Side-chain changes in a minibinder against a DUF6922 domain-containing protein

The target, a DUF6922 domain-containing protein from Bacteroidota (possibly one domain of it): MKEQTDQNRRVLVVQWKKLAEHSFEIFSSLKNFCENHPAYNYNTLNNYLSKRKIPFENDEIRIERKPVQHRSAQPDLPKHLFWEFDFDKMDWQRSYRTVIERVIERGLPAEWETMINFYSRKRVISALTEDIPYLTDHGMEAACTYFQLSKTQLKCYTRKLLRQEHWN

The starting binder, 68 residues long: FREFVERFAESLRSNGIEILELYIDASSGFALIRILFQTDDGPEELFIQVFREGNSYSLEIWAEPEDR

Co-folded model of the target and the binder:
Amino acid sequence: MKEQTDQNRRVLVVQWKKLAEHSFEIFSSLKNFCENHPAYNYNTLNNYLSKRKIPFENDEIRIERKPVQHRSAQPDLPKHLFWEFDFDKMDWQRSYRTVIERVIERGLPAEWETMINFYSRKRVISALTEDIPYLTDHGMEAACTYFQLSKTQLKCYTRKLLRQEHWN
Amino acid sequence: FREFVERFAESLRSNGIEILELYIDASSGFALIRILFQTDDGPEELFIQVFREGNSYSLEIWAEPEDR
């Protein structure tokens, strides 16, 4: 029984449903949770969670063992897309607008996949609709084609229309 | 969303979990909390990703690969 699986390491995620803005807590184990919340019986919960392999849930609480996923805090994107930045010190989460814009404007298909895996598809689409203020016409078309969006959903397109200045 | 994440962070601290970094992007409904989490093998850095999903929140827990 020794094939202890660090890849299967789990933490206990507890969501309290009563009231007041849903509260999550995280514990290293069910025993740790039961030590902090004696009203919950370890043997009962352990039997349930181990045999059913699904979250325990009632009107007050949801308890789930969640796996710890392994992934990098930095996307595997090439330095040349970000030439004007100190690449080794980029804050990849705070810089998401720049990263998404550059991948859309200059990235290869694999780099689009890397971006989406790092930020999630939902976050990329939200950035396009709510945050990114500028893309070229080519970039707008590429983003709309890839994500199946219309240009009117993009913040950058709406901004372009509202500017109403046009020079030829 | 910001208030929720800040209260979650306070709850983590009250349970003895040290928060190493806290990033909140309220406009996209995303947060990342880097914590020092006590495991059977000693302390480990974990990341908690929080997403807003309509009227609810979801969490993902992850760690960097061991080679640092």

The site spans two regions of the target. One is built largely of strands and offers nonpolar Val11, Phe24 and Ile26, along with backbone at Gln69 and Arg71 that pairs with the binder's fourth strand. The other is largely helical and rich in charges, including target Arg94, Lys122, Arg123 and Asp131. The binder meets them with a helix and four strands.

Every structure and every effect on binding described here is a computed prediction, not a measurement. Each trial mutates the best binder so far, called the parent sequence, and is compared with it. Residues belong to the binder unless marked as the target's.

In trial 1, Leu59→Ile + Glu60→Gly + Ile61→Trp is predicted to render the binder far less potent. All three positions lie in the fourth strand, where Leu59 rests on target Phe24, Glu60 forms a salt bridge with target Arg71, and Ile61 touches target Val11 while pairing with the backbone of target Gln69. The variant cannot be placed reliably, so its contacts are unknown. Tryptophan may be too bulky here, or glycine may make the strand too flexible.

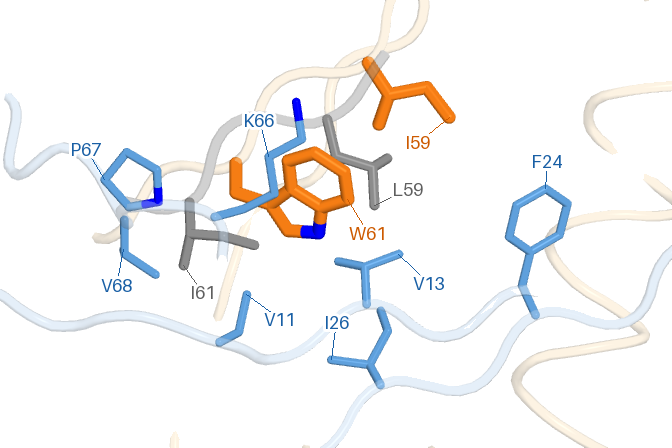
Ile61→Trp and Leu59→Ile near target Val11, Val13 and Phe24, with old side chains in gray, new ones in orange and target residues in blue. Dashes in these pictures mark polar contacts in a single prediction; the text counts only contacts that most of the models share.

The short version for trial 2, Phe30→Asn + Gly54→Ala + Ala63→Leu, is worse predicted binding. In the second strand, Phe30 lies against target Gln93 and Arg123, whereas the smaller, polar asparagine only grazes the arginine. Loop position 54 loses a marginal contact. Leu63 keeps its backbone pairing and reaches target Val68, so the missing aromatic ring is a plausible cause, though it is not tested alone.

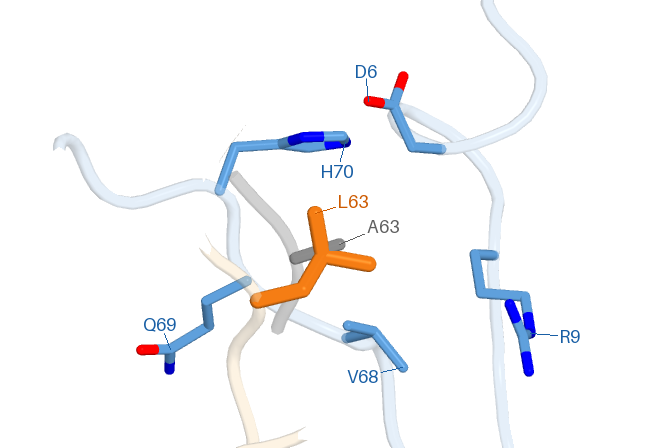
Ala63→Leu beside target Val68, Gln69 and His70.

In trial 3, with Tyr23→Glu + Ile61→Pro, the binder's modelled hold is essentially unchanged. In the first strand, Tyr23 touches target Gln93 and Arg94; glutamate gives up the glutamine but forms a salt bridge with the arginine. Pro61 still meets target Val11 and keeps the backbone bond to target Gln69, presumably through its carbonyl, since proline has no amide hydrogen. Gains and losses may cancel, and the parent sequence stays.

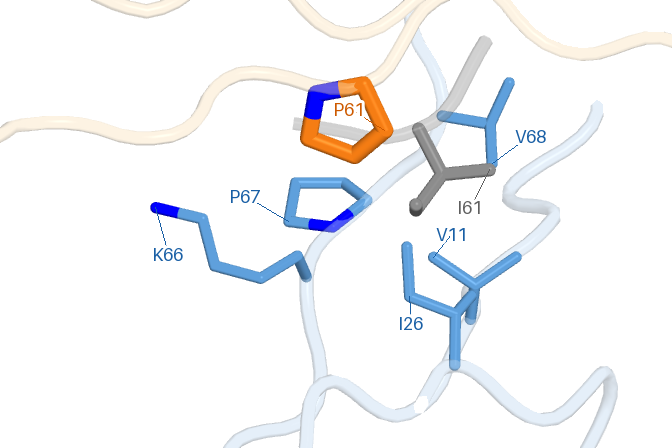
Ile61→Pro beside target Val11, Lys66 and Val68.

In trial 4, predicted affinity after Tyr23→Glu + Ser28→Glu + Glu64→Phe is reduced. Glu23 again pairs with target Arg94. Loop residue Phe64 lies against target Ser72 and Ala73 but lacks the hydrogen bond that glutamate makes to the latter's backbone. In another loop, Glu28 brushes target Glu130. Either the lost bond or the meeting of like charges could be responsible.

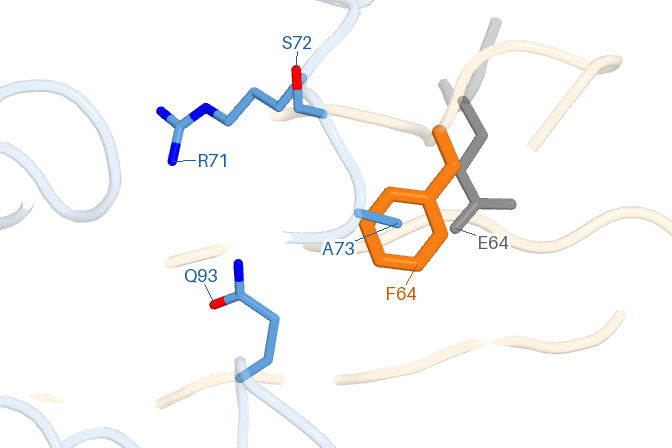
Glu64→Phe beside target Arg71, Ser72 and Ala73.

For trial 5, Tyr23→Glu + Glu60→Asp + Ala63→Ser, the computed effect on binding is about nil. Aspartate, one carbon shorter than glutamate, loses the salt bridge from position 60 to target Arg71. In apparent compensation, Glu23 pairs with target Arg94, and Ser63 adds a hydrogen bond to target His70 while preserving the strand pairing. None of these mutations is kept.

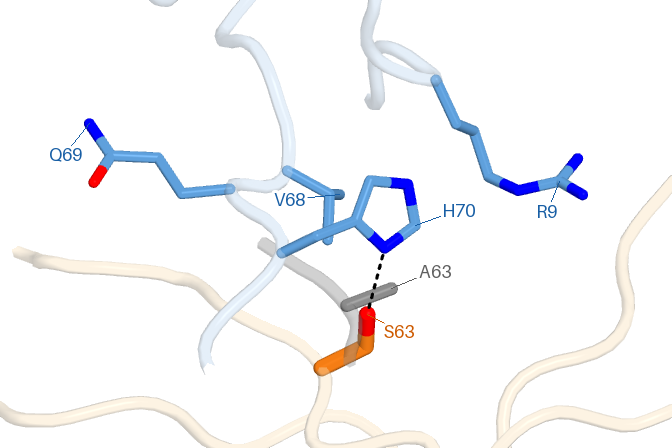
Ala63→Ser beside target Val68, Gln69 and His70.

In trial 6, swapping in Phe4→Ile + Phe30→Ile + Leu46→Pro is expected to leave a weaker binder. Helix residue Phe4 packs against target Phe24, a contact isoleucine fails to keep. Ile30 still meets target Arg123 and exchanges target Gln93 for Tyr96. Leu46 has little contact to lose, but proline may disturb the third strand by removing a backbone hydrogen-bond donor.

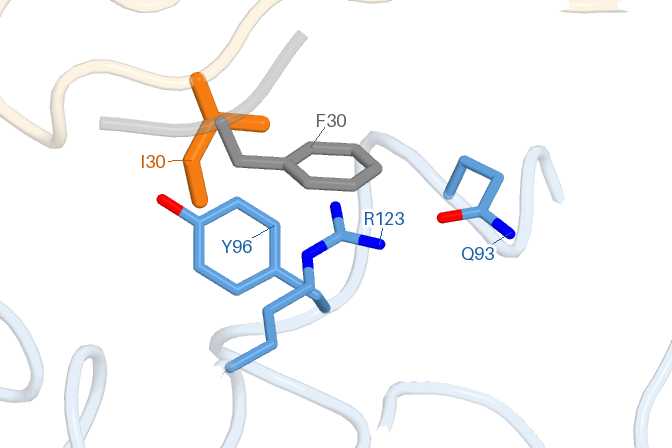
Phe30→Ile beside target Gln93, Tyr96 and Arg123.

In trial 7, Arg34→Glu + Ala63→Glu renders the binder more potent in the prediction. Arg34, in the second strand, has no stable partner, whereas glutamate lies against target Arg94 and forms a salt bridge with it, despite nearby target Asp91. Glu63 retains the backbone pairing and adds contact with target Val68. The binder shifts, and Ser28 gains a hydrogen bond to target Glu130. Matching the arginine's charge is an attractive explanation, but the mutations are not separated. Both enter the parent sequence.

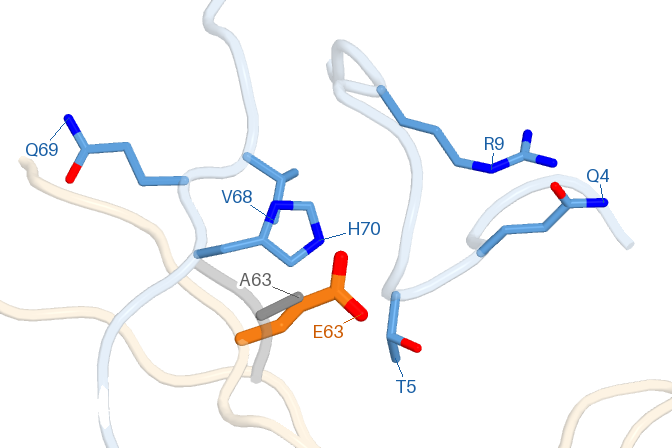
Ala63→Glu beside target Arg9, Val68, Gln69 and His70.

Trial 8, Asp41→Glu + Gln49→Glu, comes down to worse predicted binding. Loop position 41 makes no lasting contact with either side chain. In the third strand, position 49 trades a hydrogen bond to target Arg123 for a salt bridge with target Arg71. The binder also moves, parting Ser28 from target Glu130 and Phe30 from target Tyr96, and these losses may outweigh the new charge pair.

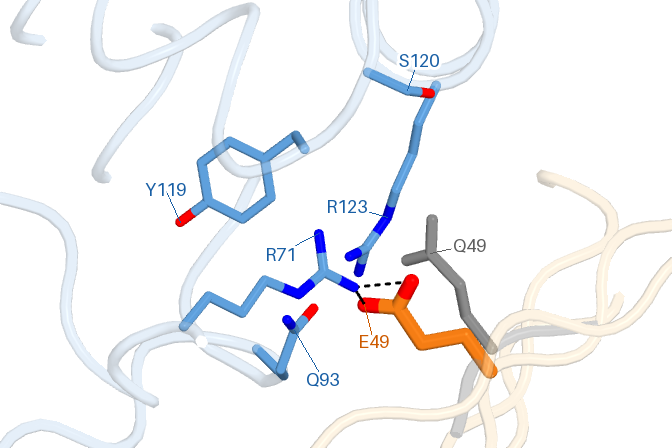
Gln49→Glu beside target Arg71, Gln93 and Arg123.

In trial 9, with Phe4→Leu + Asp41→Glu + Gln49→Glu, the modelled hold tightens. This variant differs from the preceding one only by Leu4, so leucine makes the difference in this background. Its own contacts do not explain why: it keeps target Phe24 but loses phenylalanine's packing against target His22 and Ser23. Glu49, however, now bridges target Arg71 and Arg123, suggesting that the change in the helix lets the binder sit where this glutamate is better used. All three mutations are carried forward, although Glu41 still has no steady partner.

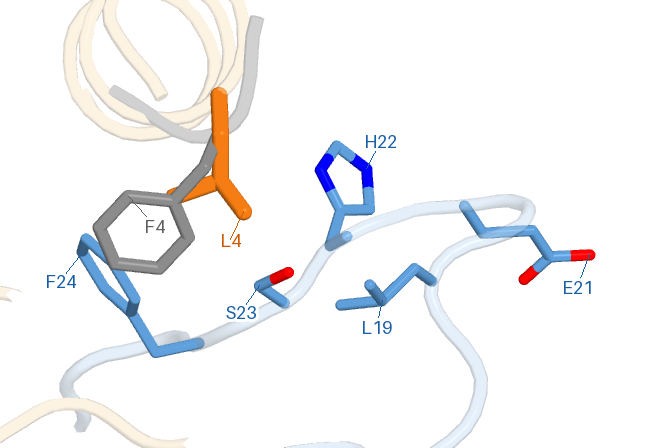
Phe4→Leu beside target His22, Ser23 and Phe24.

In trial 10, computed affinity after Tyr23→Phe + Ser28→Asn + Phe47→Pro is greatly reduced. Phe23 preserves contact with target Arg94. Asn28 leaves target Glu130 for target Tyr96, Ser126, Ala127 and Asp131, while Pro47 loses phenylalanine's contact with target Gln93. The binder shifts, and Leu4 comes away from target Phe24. Proline may distort the third strand, or the rearranged loop may pull the binder out of position. New contacts in one place evidently do not ensure a better interface.

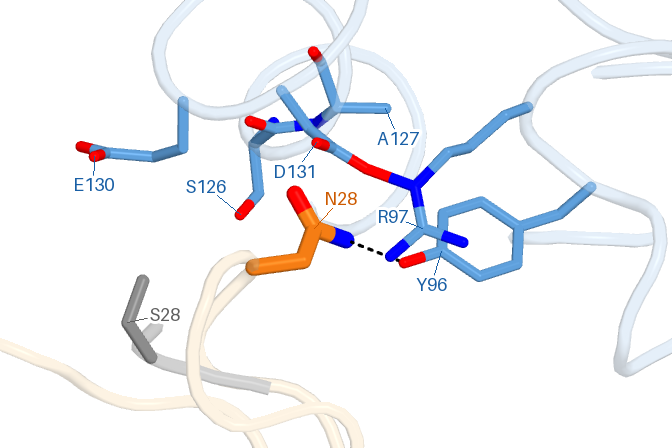
Ser28→Asn near target Tyr96, Ser126, Glu130 and Asp131, with the old binder superimposed on the new pose.

For trial 11, Phe1→Met + Ser28→Pro + Phe47→Gln, the predicted effect on binding is favorable. Position 1 has no settled contact before or after. Pro28 rests against target Glu130 in place of serine's hydrogen bond and may stiffen its loop. Gln47 exchanges packing against target Gln93 for a hydrogen bond to target Arg71, a reasonable fit for this polar surface. Ser27 also gains contact with target Asp131, and Leu32 with target Arg94. The credit cannot be divided, and all three mutations join the parent sequence.

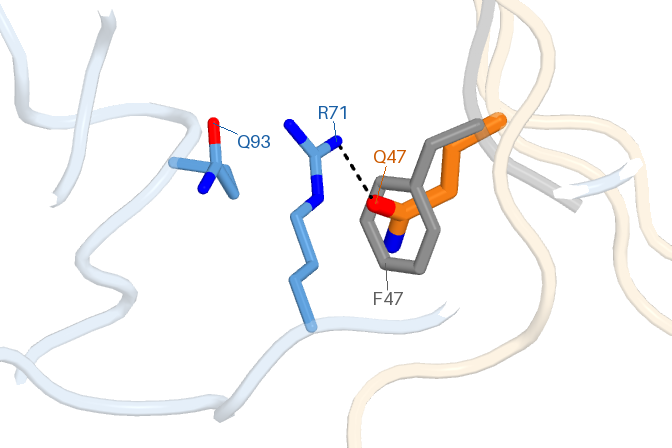
Phe47→Gln beside target Arg71 and Gln93.

In trial 12, swapping in Ser27→Gly + Ile61→Pro + Glu63→Ser is expected to leave a much weaker binder. In the parent sequence, Ser27 touches target Asp131, Ile61 nestles among target Val11, Val13 and Val68, and Glu63 hydrogen-bonds to target His70. No dependable arrangement emerges for the variant. Pro61 and Ser63 are tolerated in trials 3 and 5, so the cause may be Gly27, the combination, or a greater reliance on isoleucine in this parent sequence.

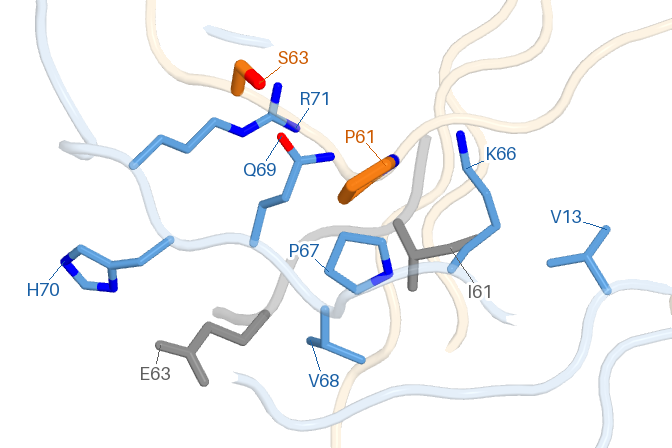
Ile61→Pro and Glu63→Ser near target Val13, Val68, Gln69 and His70, with the variant superimposed on the earlier design's pose.

In trial 13, Arg7→Ser + Asp25→Thr + Glu34→Arg is predicted to render the binder far less potent. In the helix, Ser7 loses arginine's contacts with target Glu21 and His22. In the first strand, neutral Thr25 cannot replace aspartate's salt bridge with target Arg97. Arg34 pairs with target Asp91 instead of Arg94. The result agrees with trial 7 in suggesting that acidic side chains suit this arginine-bearing helix of the target, although the loss at position 7 may also matter.

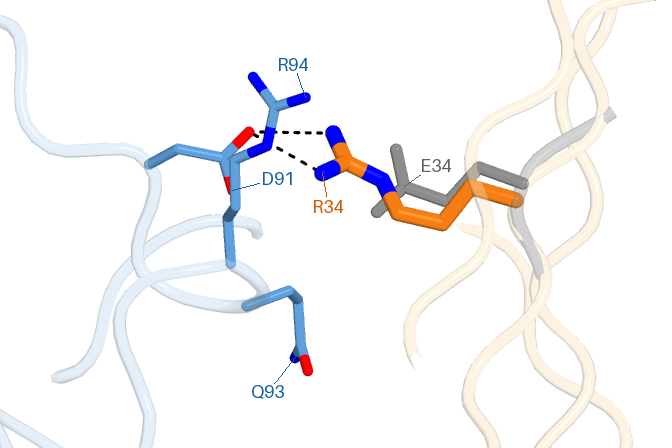
Glu34→Arg beside target Asp91, Gln93 and Arg94.

The short version for trial 14, Tyr23→Thr + Leu59→Ile + Glu60→Tyr, is no appreciable change in predicted binding. Thr23 stays against target Arg94 and adds a hydrogen bond to it. Ile59 preserves leucine's nonpolar contacts with target Val13 and Phe24. Tyr60 gives up polar links to target Lys66 and Gln69 but hydrogen-bonds to target Lys122. Each replacement seems an adequate substitute, and the parent sequence is retained.

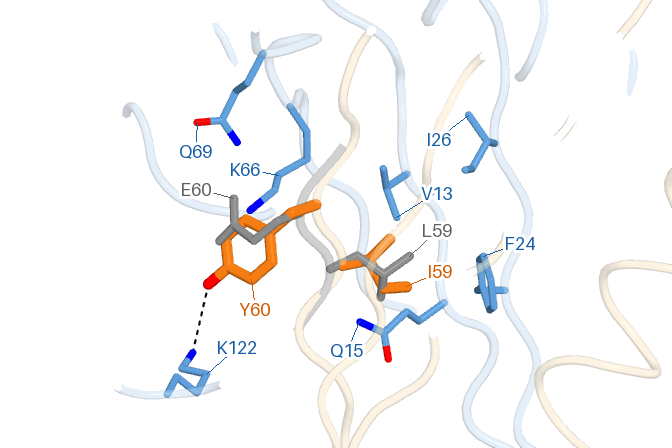
Leu59→Ile and Glu60→Tyr beside target Val13, Phe24, Lys66 and Lys122.

In trial 15, with Glu44→Asp + Glu60→Gly, the computed hold stays about the same. In the third strand, the shorter Asp44 still reaches target Arg9 for a salt bridge. Gly60 loses the bonds to target Lys66 and Gln69, which therefore appear dispensable. Since Ile59 and Gly60 are each tolerated, Trp61 becomes the likeliest cause of the result in trial 1, though the parent sequence differs. Neither mutation is kept.

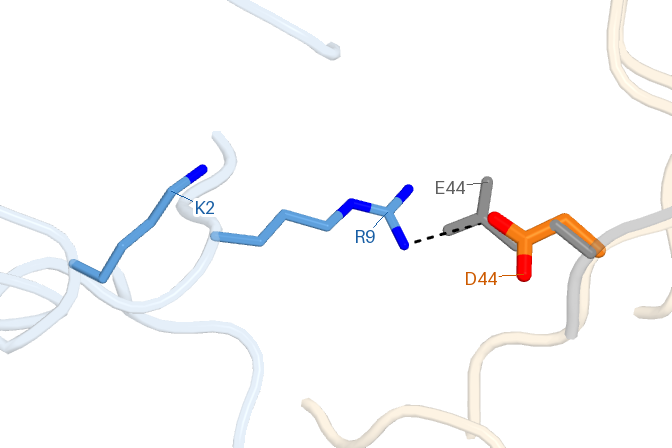
Glu44→Asp beside target Lys2 and Arg9.

In trial 16, predicted affinity after Tyr23→Glu + Ile61→Pro + Glu66→Val falls sharply. The binder adopts a different placement, with Glu23 away from target Arg94 and Pro61 away from the target's valines. Loop position 66 loses its backbone bonds to target Arg71 and Ala73. The first two mutations are neutral together in trial 3, so Val66 or the changed background presumably accounts for the difference.

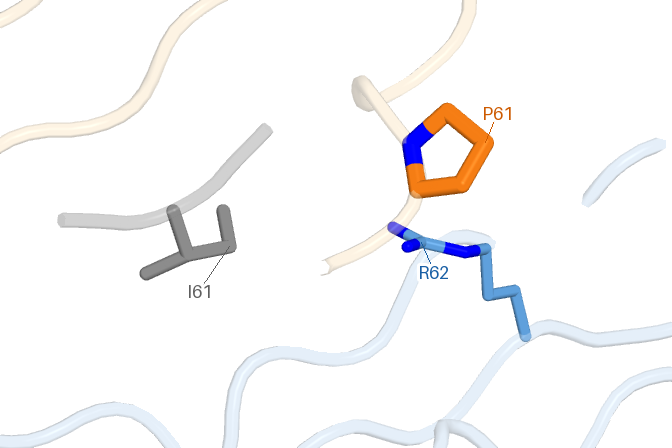
Ile61→Pro near target Arg62, with the old binder superimposed on the new pose.

For trial 17, Tyr57→Gln + Ile61→Leu + Asp67→Ile, the modelled effect on binding is strongly unfavorable. In the fourth strand, Gln57 loses tyrosine's contacts with target Gln15 and His22. Leu61 retains only target Val13 and no longer pairs with target Gln69, while loop position 67 has little to lose. The binder shifts, lifting Leu4 off the target. Isoleucine's branching near the backbone may suit this strand better than leucine's shape, but the loss of Tyr57 could matter as much.

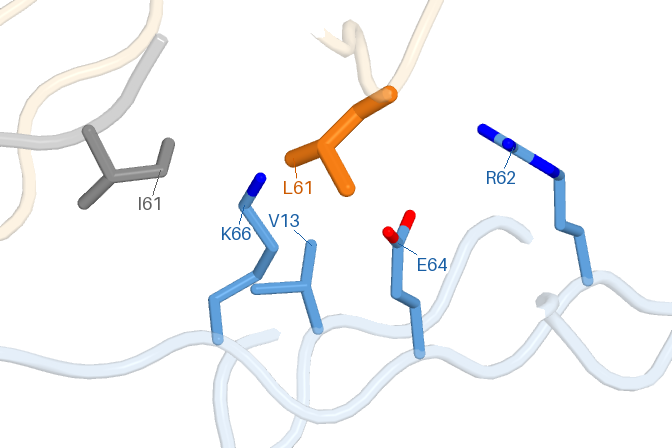
Ile61→Leu near target Val13, Arg62 and Lys66, with the old binder superimposed on the new pose.

In trial 18, swapping in Tyr23→Asp + Ile48→Phe + Glu60→Tyr is predicted to leave a weaker binder. Asp23 gains a salt bridge with target Arg94, and Tyr60 bonds to target Lys122 as in trial 14. In the third strand, Phe48 touches target Ile26 just as isoleucine does, but Val50 loses target Phe24, and Ile61 loses target Val11 and Val13. The larger ring may wedge these surfaces apart, although the same Ile61 contacts disappear without penalty in trial 15.

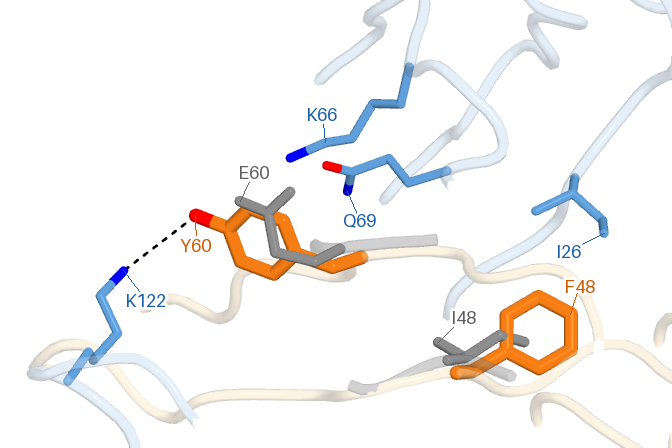
Glu60→Tyr and Ile48→Phe beside target Ile26, Lys66, Gln69 and Lys122.

In trial 19, Tyr57→Ser + Glu60→Gln + Ile61→Tyr renders the binder far less potent in the prediction. The mutations remove the ring that meets target His22, neutralize the partner of target Lys66, and put a large aromatic group where isoleucine fits among the target's valines. The variant's placement is too uncertain to give new contacts. Because position 60 can accept even glycine, crowding at 61 or the loss at 57 is the more probable cause.

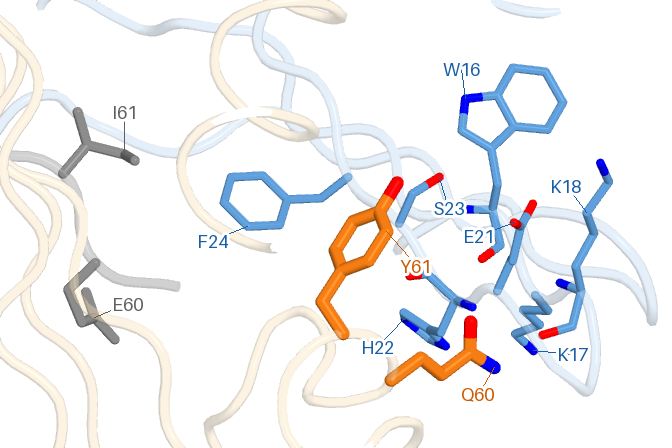
Ile61→Tyr and Glu60→Gln with target Trp16, Glu21, His22 and Phe24, the variant being superimposed on the earlier design's pose.

The best design overall is that of trial 11, which is predicted to bind far better than the starting binder and has a confidently modelled interface. It carries Phe1→Met + Phe4→Leu + Ser28→Pro + Arg34→Glu + Asp41→Glu + Phe47→Gln + Gln49→Glu + Ala63→Glu.

Its sequence is: MRELVERFAESLRSNGIEILELYIDASPGFALIEILFQTDEGPEELQIEVFREGNSYSLEIWEEPEDR

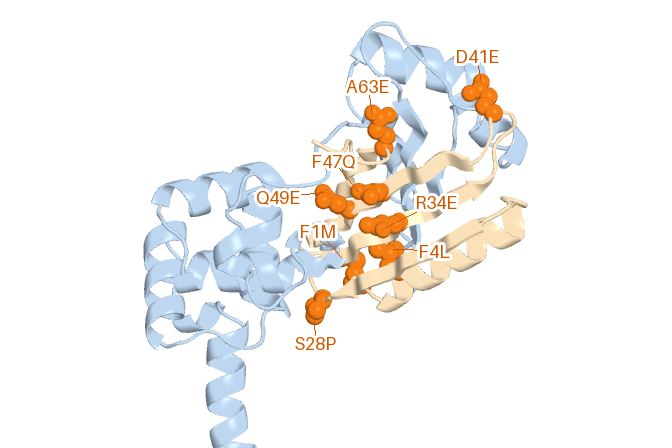
The whole final complex, with the target in pale blue, the binder in pale orange and the side chains that differ from the start as orange spheres.

Against this target, the predictions favor a binder whose fourth strand and following loop pair with the backbone of target Gln69, Arg71 and Ala73, through positions 61, 63 and 66. Beside that pairing, they favor medium-sized aliphatic side chains: Ile61 among target Val11, Val13 and Val68, Ile48 on target Ile26, and Leu4 together with leucine or isoleucine at 59 on target Phe24. Facing the target's arginines, they favor acidic or polar groups: Glu34 for target Arg94, Asp25 for target Arg97, Glu49 for target Arg71 and Arg123, Gln47 for target Arg71, and either acid at 44 for target Arg9. Arg7, Pro28, Phe30 and Tyr57 complete the favored surface, while positions 23 and 60 appear more forgiving.

The predictions disfavor replacing Ile61, particularly with an aromatic residue, and proline is tolerated there only in the starting background. They also disfavor variants with proline in the third strand, arginine at 34, phenylalanine at 48, or no ring at 30 or 57. Most of these preferences are inferred from grouped mutations, and as Glu49 illustrates, a new salt bridge is expected to help only when the rest of the binder stays well seated.